The target was the bacterial co-chaperonin GroES: MTIRPLDNMVLVRVMSPSDRTSSGILIPETVKESPKEGLVIAIGDSTEIKVKVGDQVIFAKDMGFEINYEGNSYLILPNKAILAVIE

The starting binder was an antibody Fv: VH: QVQLVQSGSELKKPGASVKVSCKASGYTFTSYAMNWVRQAPGQGLEWMGWIVARSGYPTYAQGFTGRFVFSLDTSVSTAYLQISSLKAEDTAVYYCARDLAAFSRYGITFTGLAVWGQGTTVTVSS VL: DIQMTQSPSTLSASVGDRVTITCRASQSISDKLAWYQQKPGKAPKLLIYKASSLQSGVPSRFSGSGSGTEFTLTISSLQPDDFATYYCQQSQFDTFTFGQGTKLEIK

A model of the two together, with the target as the first chain:
């Protein structure tokens, strides 16, 4: 079964400690929410979405809805909650 | 033609490290994930995890979250498996494999491992 | 975590026989099941994906069926080239699991 985000929504798999590769990118704590890293699993149809499937991103956790799906933790976010792409 | 070519066999002592390469050709490397599969002598296939070629984001199967590191170099379309602190039980053939289908614009999908490297035998003995 | 169990572990058969290999998932995987053939010293070869879709270049004597938790691979008329080990694999969850394998031997 596949989750397809609508409009400007983005589906992100939240990075677990076991998946971390020591990227070393630090997010300033001045961001109100504790930003997280994750993998873009799927994106909606909106042309304002600039991230692509397969991007690793930094996002504002509190702007999304948590989804537990088939044993995995995901977050569905509006595009504006995506703060950066890790390159 | 779509092809995955792996580095040659390795003979190692316990405690050493090994880095297996998997060079891809004939397709857009960054449109897929690269999977790693282990097969110990006389045993079945064991999925080790995958790495998204676009971002280098790895996912490790349970049991492979310690001494095993996936990496890649997109400039040469090559994925790597590094195993540190080698143990005798790491003796196996290691395969890289790519899914049948590329990621779509809308999502990551998995269909089946259609393209395989020839395998790299890592032997760990005293 | 999801477990994939194949039966039988070893199967002896003759050329021309119809053979069936079963793969059972510990929980529903919908149709997200692939079948592979492997000969000694060779990489696995994809035969079937999405439970029943035949991969390009695979002979039509191979077929797959099932959904949910029970799946079968059928070879309608066994050929000499078909003696190999067969694996199922689930891909429903972000973790992939192979069955333990079924060795198909000449009788």

The site centered on the target's strand residues L39 to I43, flanked by K52 to Q56 on one side and by R13, E70 to Y74 and the amino terminus on the other. Heavy CDR-H2 lay over target L39 and G54, heavy CDR-H3 paired its backbone with target I41 and I43, and light CDR-L3 reached target R13, E70 and Y74. Residues are numbered sequentially along each chain, not by an antibody scheme.

All structures were modeled, and all binding outcomes were predicted from them rather than measured. Each mutant was compared with its parent, the best design up to that point.

## Mutant 1: light S30N

After light S30N, predicted affinity for the target stayed about level with the parent's. Neither serine nor asparagine at this CDR-L1 position made lasting contact with the target, so the exchange of small polar residues probably had little to act on. The parent was kept.

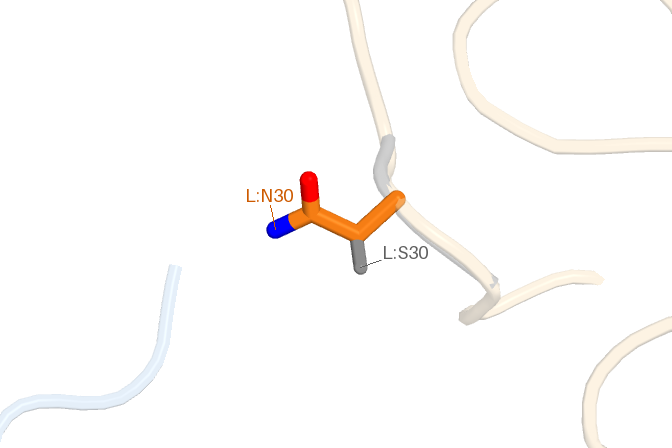
Light S30N, with the old binder laid onto the new pose and no target residue near enough to draw; close-ups show the old side chain in gray, the new in orange and target residues in blue. Only one of the repeated predictions is pictured each time, with dashes for its possible hydrogen bonds; a bond that most other predictions lack is treated as absent in the text.

## Mutant 2: heavy S55H/light F93K

By the model's reckoning, heavy S55H/light F93K was a far weaker binder than the parent, and it was dropped. Heavy S55 had hydrogen-bonded to the backbone of target G54 beside target D55 and Q56, while light F93 had rested on target E70. The mutant could not be placed reliably on the target. Histidine may have crowded the serine's space, but the two mutations could not be judged separately.

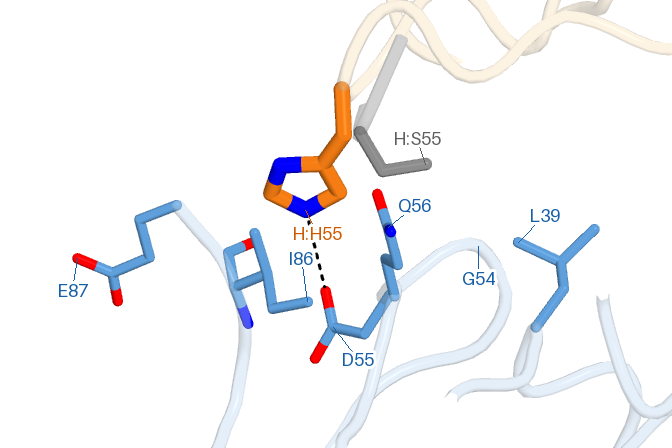
Heavy S55H with target L39, G54, D55, Q56, I86 and E87.

## Mutant 3: heavy R105D

Swapping in heavy R105D was predicted to strengthen binding, and this mutant became the parent. Both residues at this CDR-H3 position only grazed target I43 and V53. Elsewhere, heavy W50 lost target L39 and heavy T65 lost target S18. The contacts did not explain the gain, which may have reflected the loop's charge or conformation.

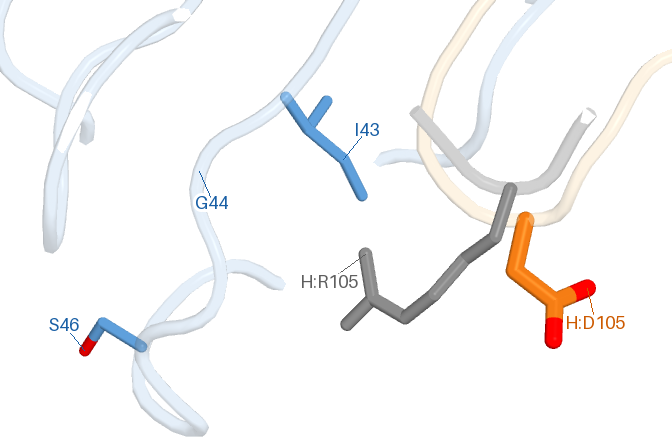
Heavy R105D with target I43, G44 and S46.

## Mutant 4: heavy Y106R

In the model, heavy Y106R seemed to hurt binding, and it was not kept. Arginine preserved the tyrosine's backbone hydrogen bonding with target I43 and its contact with target G44 and D45. However, it brought a positive charge close to target R4, and heavy I108 lost touch with target L39. Repulsion between the arginines was a plausible cause.

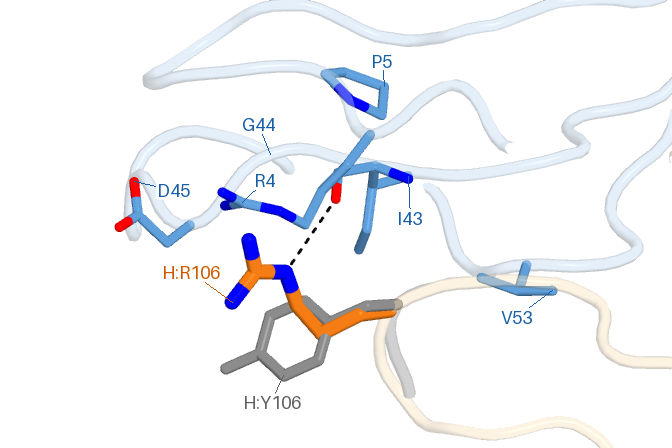
Heavy Y106R with target R4, P5, I43, G44, D45 and V53.

## Mutant 5: heavy S104L

Heavy S104L was computed to be an affinity-reducing mutation, so the parent stood. Leucine, like serine, merely brushed target V53. Nearby heavy Y106, however, left target G44 and D45 for target R4, and heavy Y57 lost a hydrogen bond to the backbone of target M15. The larger side chain may have disturbed CDR-H3 without finding useful contacts of its own.

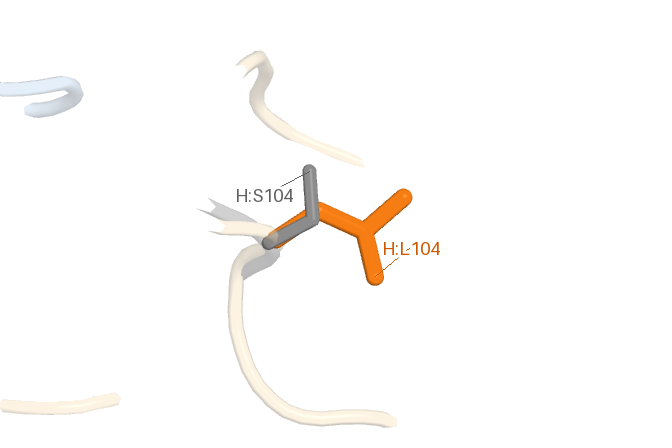
Heavy S104L, with no target residue near enough to draw.

## Mutant 6: heavy G107R/light D94F

With heavy G107R/light D94F, predicted affinity rose above the parent's, and both mutations were carried forward. Heavy G107 had scarcely met the target, whereas arginine lay against target A42 and reached far enough to hydrogen-bond to the backbone of target I3. Light D94 gave up a salt bridge with target R13 and hydrogen bonds to target N72 and Y74, and phenylalanine instead settled against target I41 and Y74. This comparison alone could not divide the credit.

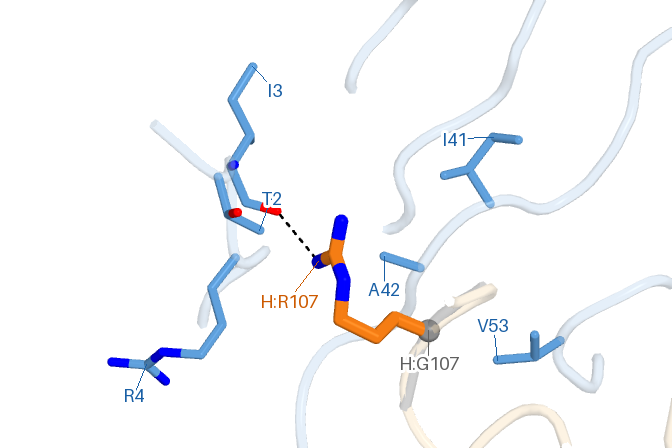
Heavy G107R with target T2, I3, R4, I41, A42 and V53.

## Mutant 7: light F93T

The model rated light F93T a stronger binder than the parent, which it replaced. Phenylalanine had leaned on target E70, while the smaller threonine fitted against target G71 and N72. Heavy Y57 regained its hydrogen bond to the backbone of target M15, and the backbone of heavy Y60 formed one to target D19. Less bulk in CDR-L3 may have let the whole Fv seat more closely.

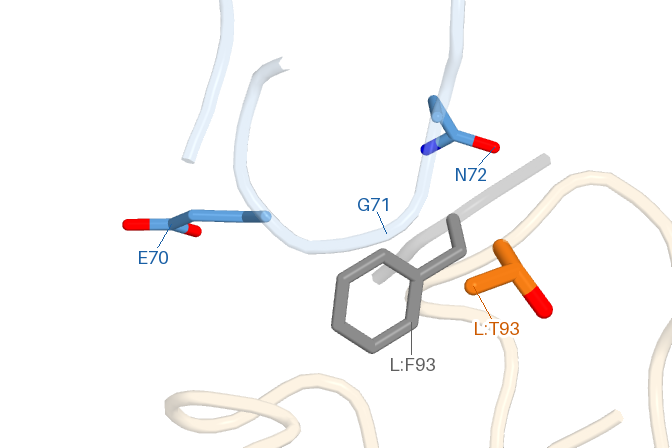
Light F93T with target E70, G71 and N72.

## Mutant 8: heavy I108M

Introducing heavy I108M left predicted binding about as strong as before, and isoleucine was retained. Methionine covered the same hydrophobic patch of target L39, I41 and V53 and kept the backbone pairing with target I41, although light T93 lost contact with target N72. The flexible nonpolar chain could apparently adapt to the space that isoleucine had filled.

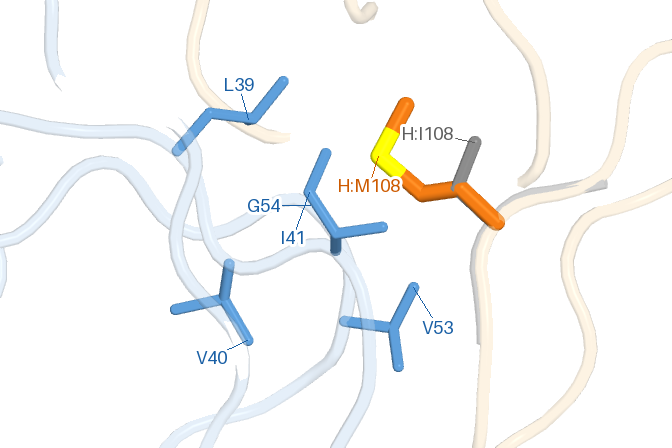
Heavy I108M with target L39, V40, I41, V53 and G54.

## Mutant 9: heavy R54Q

Heavy R54Q appeared to weaken modeled binding and was set aside. In CDR-H2, the arginine had formed a salt bridge with target D55 while touching target G54 and the like-charged K52. Glutamine still met target G54 but offered target D55 only a neutral hydrogen bond. The salt bridge was probably worth more than relief from the neighboring positive charge.

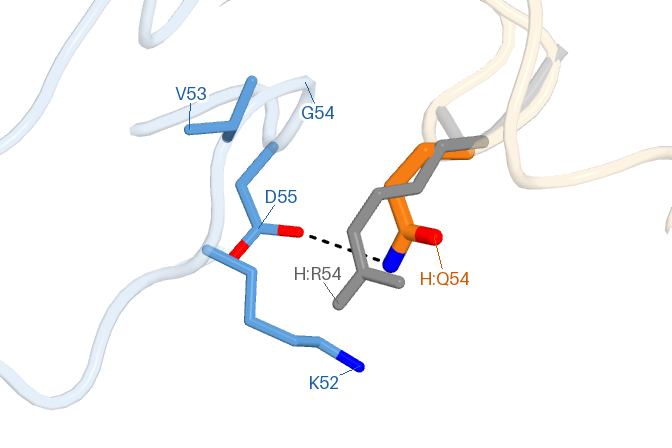
Heavy R54Q with target K52, V53, G54 and D55.

## Mutant 10: heavy Y106W/light F94Y

The pair heavy Y106W/light F94Y was predicted to reduce affinity, and neither mutation was kept. Tryptophan maintained the backbone pairing with target I43 but lay against target R4 and A42 instead of G44 and D45. Light F94 had by now engaged target R13, I41, N72 and Y74, of which tyrosine held only I41. Light Q92 also lost hydrogen bonds to target E70 and N72. Either enlarged side chain could have been responsible.

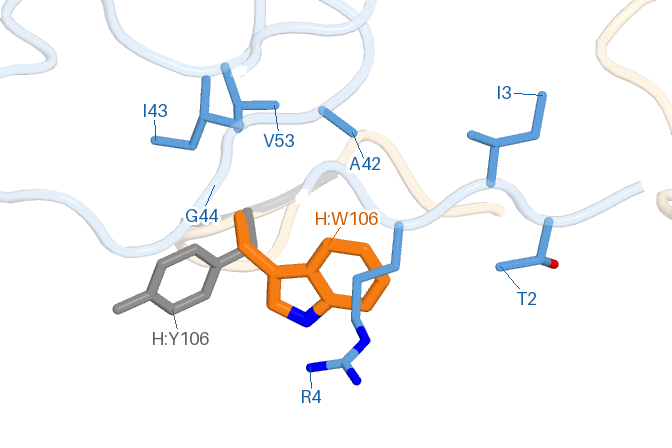
Heavy Y106W with target T2, I3, R4, A42, I43, G44 and V53.

## Mutant 11: heavy G56W

Following heavy G56W, computed affinity fell below that of the parent, which was retained. Glycine had made no persistent contact, and tryptophan reached target Q56 and I86. At the same time, heavy V52 came away from target L39 and G54, and heavy R54 from target K52. The large ring seemed to gain peripheral contacts by displacing more central ones in CDR-H2.

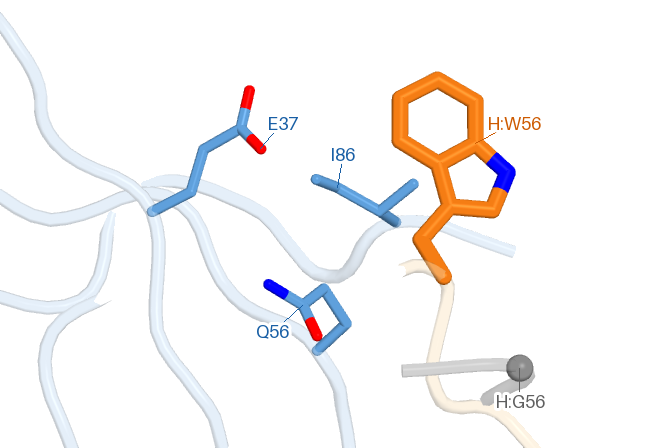
Heavy G56W with target E37, Q56 and I86.

## Mutant 12: heavy V52T

According to the model, heavy V52T bound far more weakly than the parent, and it was discarded. Valine had touched target L39 and G54, whereas threonine kept only L39. Heavy Y60 and light Q92 also lost hydrogen bonds to the target. The two side chains are similar in shape, so the likely cost was placing a hydroxyl where a methyl had met a nonpolar surface.

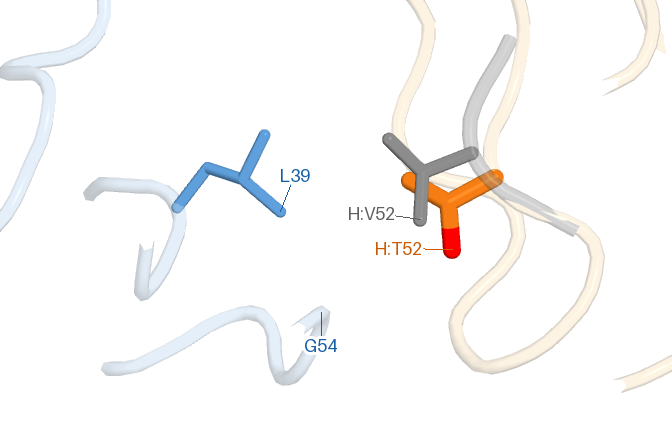
Heavy V52T with target L39 and G54.

## Mutant 13: heavy S55D/Y106R

Substituting heavy S55D/Y106R made the binder much weaker in the prediction, so the parent remained. No dependable complex emerged to compare with the parent's hydrogen bonds from heavy S55 to target G54 and from heavy Y106 to target I43. Heavy Y106R had already been unfavorable alone in an earlier parent. Aspartate beside target D55 may have added repulsion, although its effect was not isolated.

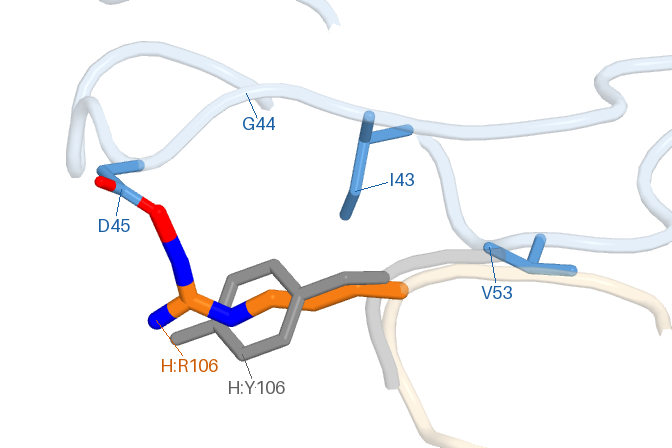
Heavy Y106R with target I43, G44, D45 and V53.

## Mutant 14: heavy Y106I/light Q92Y

Heavy Y106I/light Q92Y seemed to harm predicted binding severely and was not pursued. Isoleucine kept the backbone pairing with target I43 but no longer covered target G44 and D45. Light Q92 had hydrogen-bonded to target E70 and N72, whereas tyrosine only skimmed target M1 and Y69. Light T93 and F94 also lost their hold on parts of that target loop. Loosening of CDR-L3 probably contributed, but the mutations were not separated.

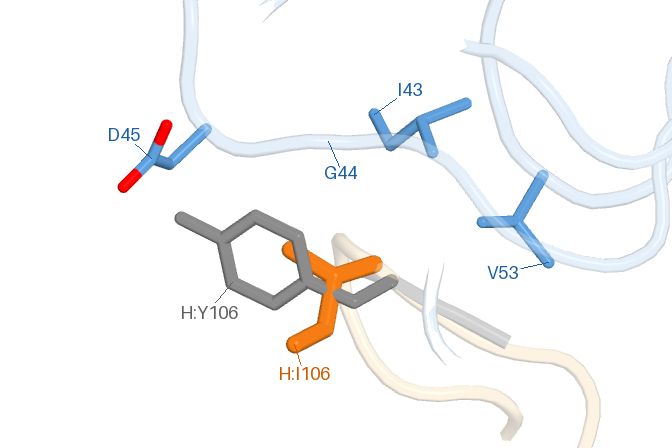
Heavy Y106I with target I43, G44, D45 and V53.

## Mutant 15: heavy P58L

Heavy P58L was modeled as a roughly affinity-neutral mutation, and proline stayed. Proline had rested on target S22, while leucine made only glancing contact with target D19. Heavy Y57, T65 and Y106 also lost contacts without evident cost. This edge of CDR-H2 appeared to contribute little.

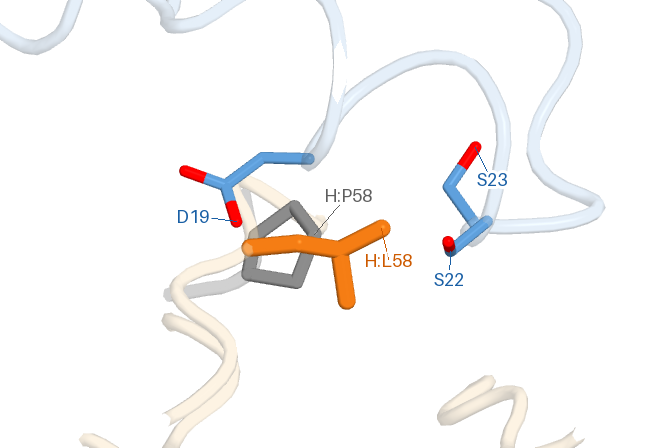
Heavy P58L with target D19, S22 and S23.

## Mutant 16: light F94D

On reversion by light F94D, predicted affinity was essentially maintained, and the parent was kept. Aspartate restored the salt bridge with target R13 and the hydrogen bonds to target N72 and Y74, replacing the ring's contacts with those residues and target I41. This mixed surface evidently accepted either chemistry. The result suggested that heavy G107R had supplied most of the gain in mutant 6, though light F93T had since changed the background.

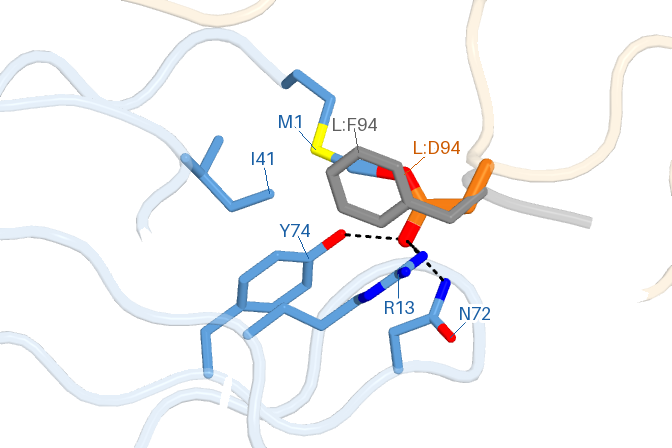
Light F94D with target M1, R13, I41, N72 and Y74.

## Mutant 17: heavy I108L

The model judged heavy I108L a weaker binder than the parent, and it was not adopted. Leucine touched the same target L39, I41 and V53 and kept the backbone pairing, so its own contacts did not explain the loss. Elsewhere, heavy W50 left target L39, and heavy Y57 and Y60 lost hydrogen bonds. Since methionine had been tolerated, leucine's particular branching may have fitted less well.

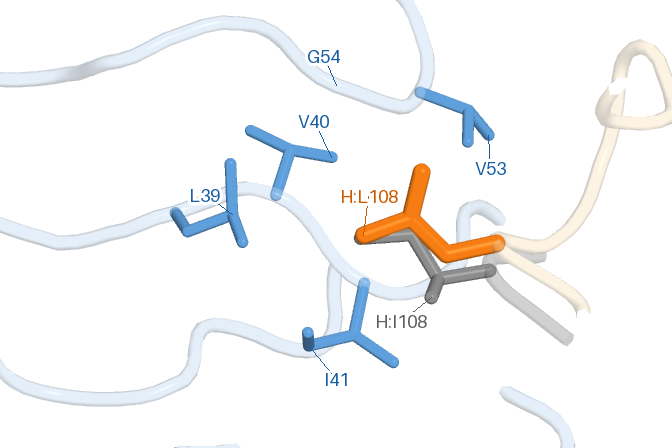
Heavy I108L with target L39, V40, I41, V53 and G54.

## Mutant 18: heavy R54I

Putting in heavy R54I was predicted to weaken binding, leaving the parent unchanged. Isoleucine touched only target G54, giving up the salt bridge with target D55 and the contact with target K52. Neighboring heavy S55 and Y57 also lost interactions. Together with the glutamine mutant, this suggested that the position benefited from a positive charge able to reach target D55.

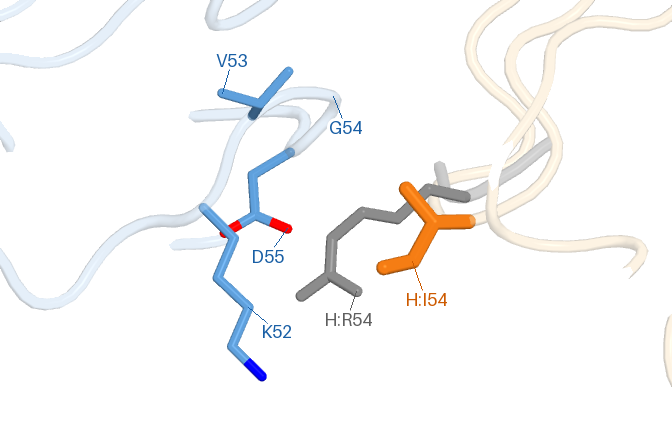
Heavy R54I with target K52, V53, G54 and D55.

## The resulting design

The best design overall was mutant 7, which carried heavy R105D/G107R and light F93T/D94F. It was predicted to bind far better than the starting Fv, with moderate confidence in the modeled interface.

Its sequence was: VH: QVQLVQSGSELKKPGASVKVSCKASGYTFTSYAMNWVRQAPGQGLEWMGWIVARSGYPTYAQGFTGRFVFSLDTSVSTAYLQISSLKAEDTAVYYCARDLAAFSDYRITFTGLAVWGQGTTVTVSS VL: DIQMTQSPSTLSASVGDRVTITCRASQSISDKLAWYQQKPGKAPKLLIYKASSLQSGVPSRFSGSGSGTEFTLTISSLQPDDFATYYCQQSQTFTFTFGQGTKLEIK

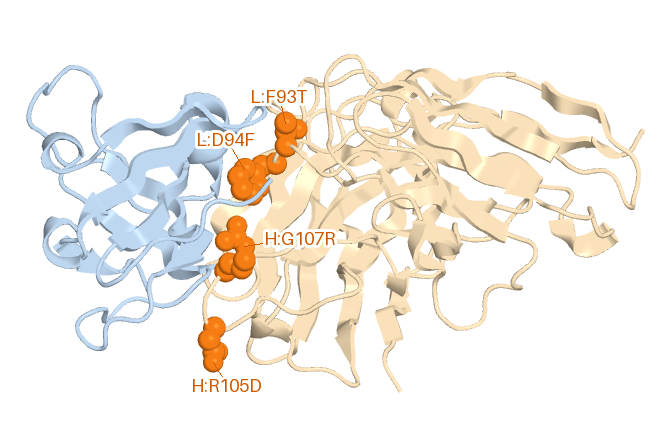
The whole final complex, with the target in pale blue, the binder in pale orange and side chains that differ from the start as orange spheres.

## What the target wanted

The predictions favored a closely fitted nonpolar center around target L39, I41, V53 and G54, supplied by valine at heavy 52 and isoleucine or methionine at heavy 108. Heavy W50, Y57 and F103 also covered this region but were not varied. Alongside it, the backbones of heavy 106 and 108 paired with target I43 and I41. Tyrosine remained the preferred residue at heavy 106, although only arginine was tested there alone.

Around this center, the predictions favored arginine at heavy 54 for target D55, aspartate over arginine at heavy 105, and probably arginine at heavy 107 to reach the backbone of target I3. Threonine was preferred to phenylalanine at light 93, and light 94 accepted either phenylalanine or aspartate. Heavy S55 and light Q92 made hydrogen bonds that seemed worth preserving, though each was changed only in double mutants. Light 30 and heavy 58 tolerated the substitutions tried.

The predictions argued against a hydroxyl at heavy 52, loss of charge at heavy 54, leucine at heavy 108, a positive charge at heavy 106 near target R4, and added bulk at heavy 56 or 104, where it appeared to displace existing contacts.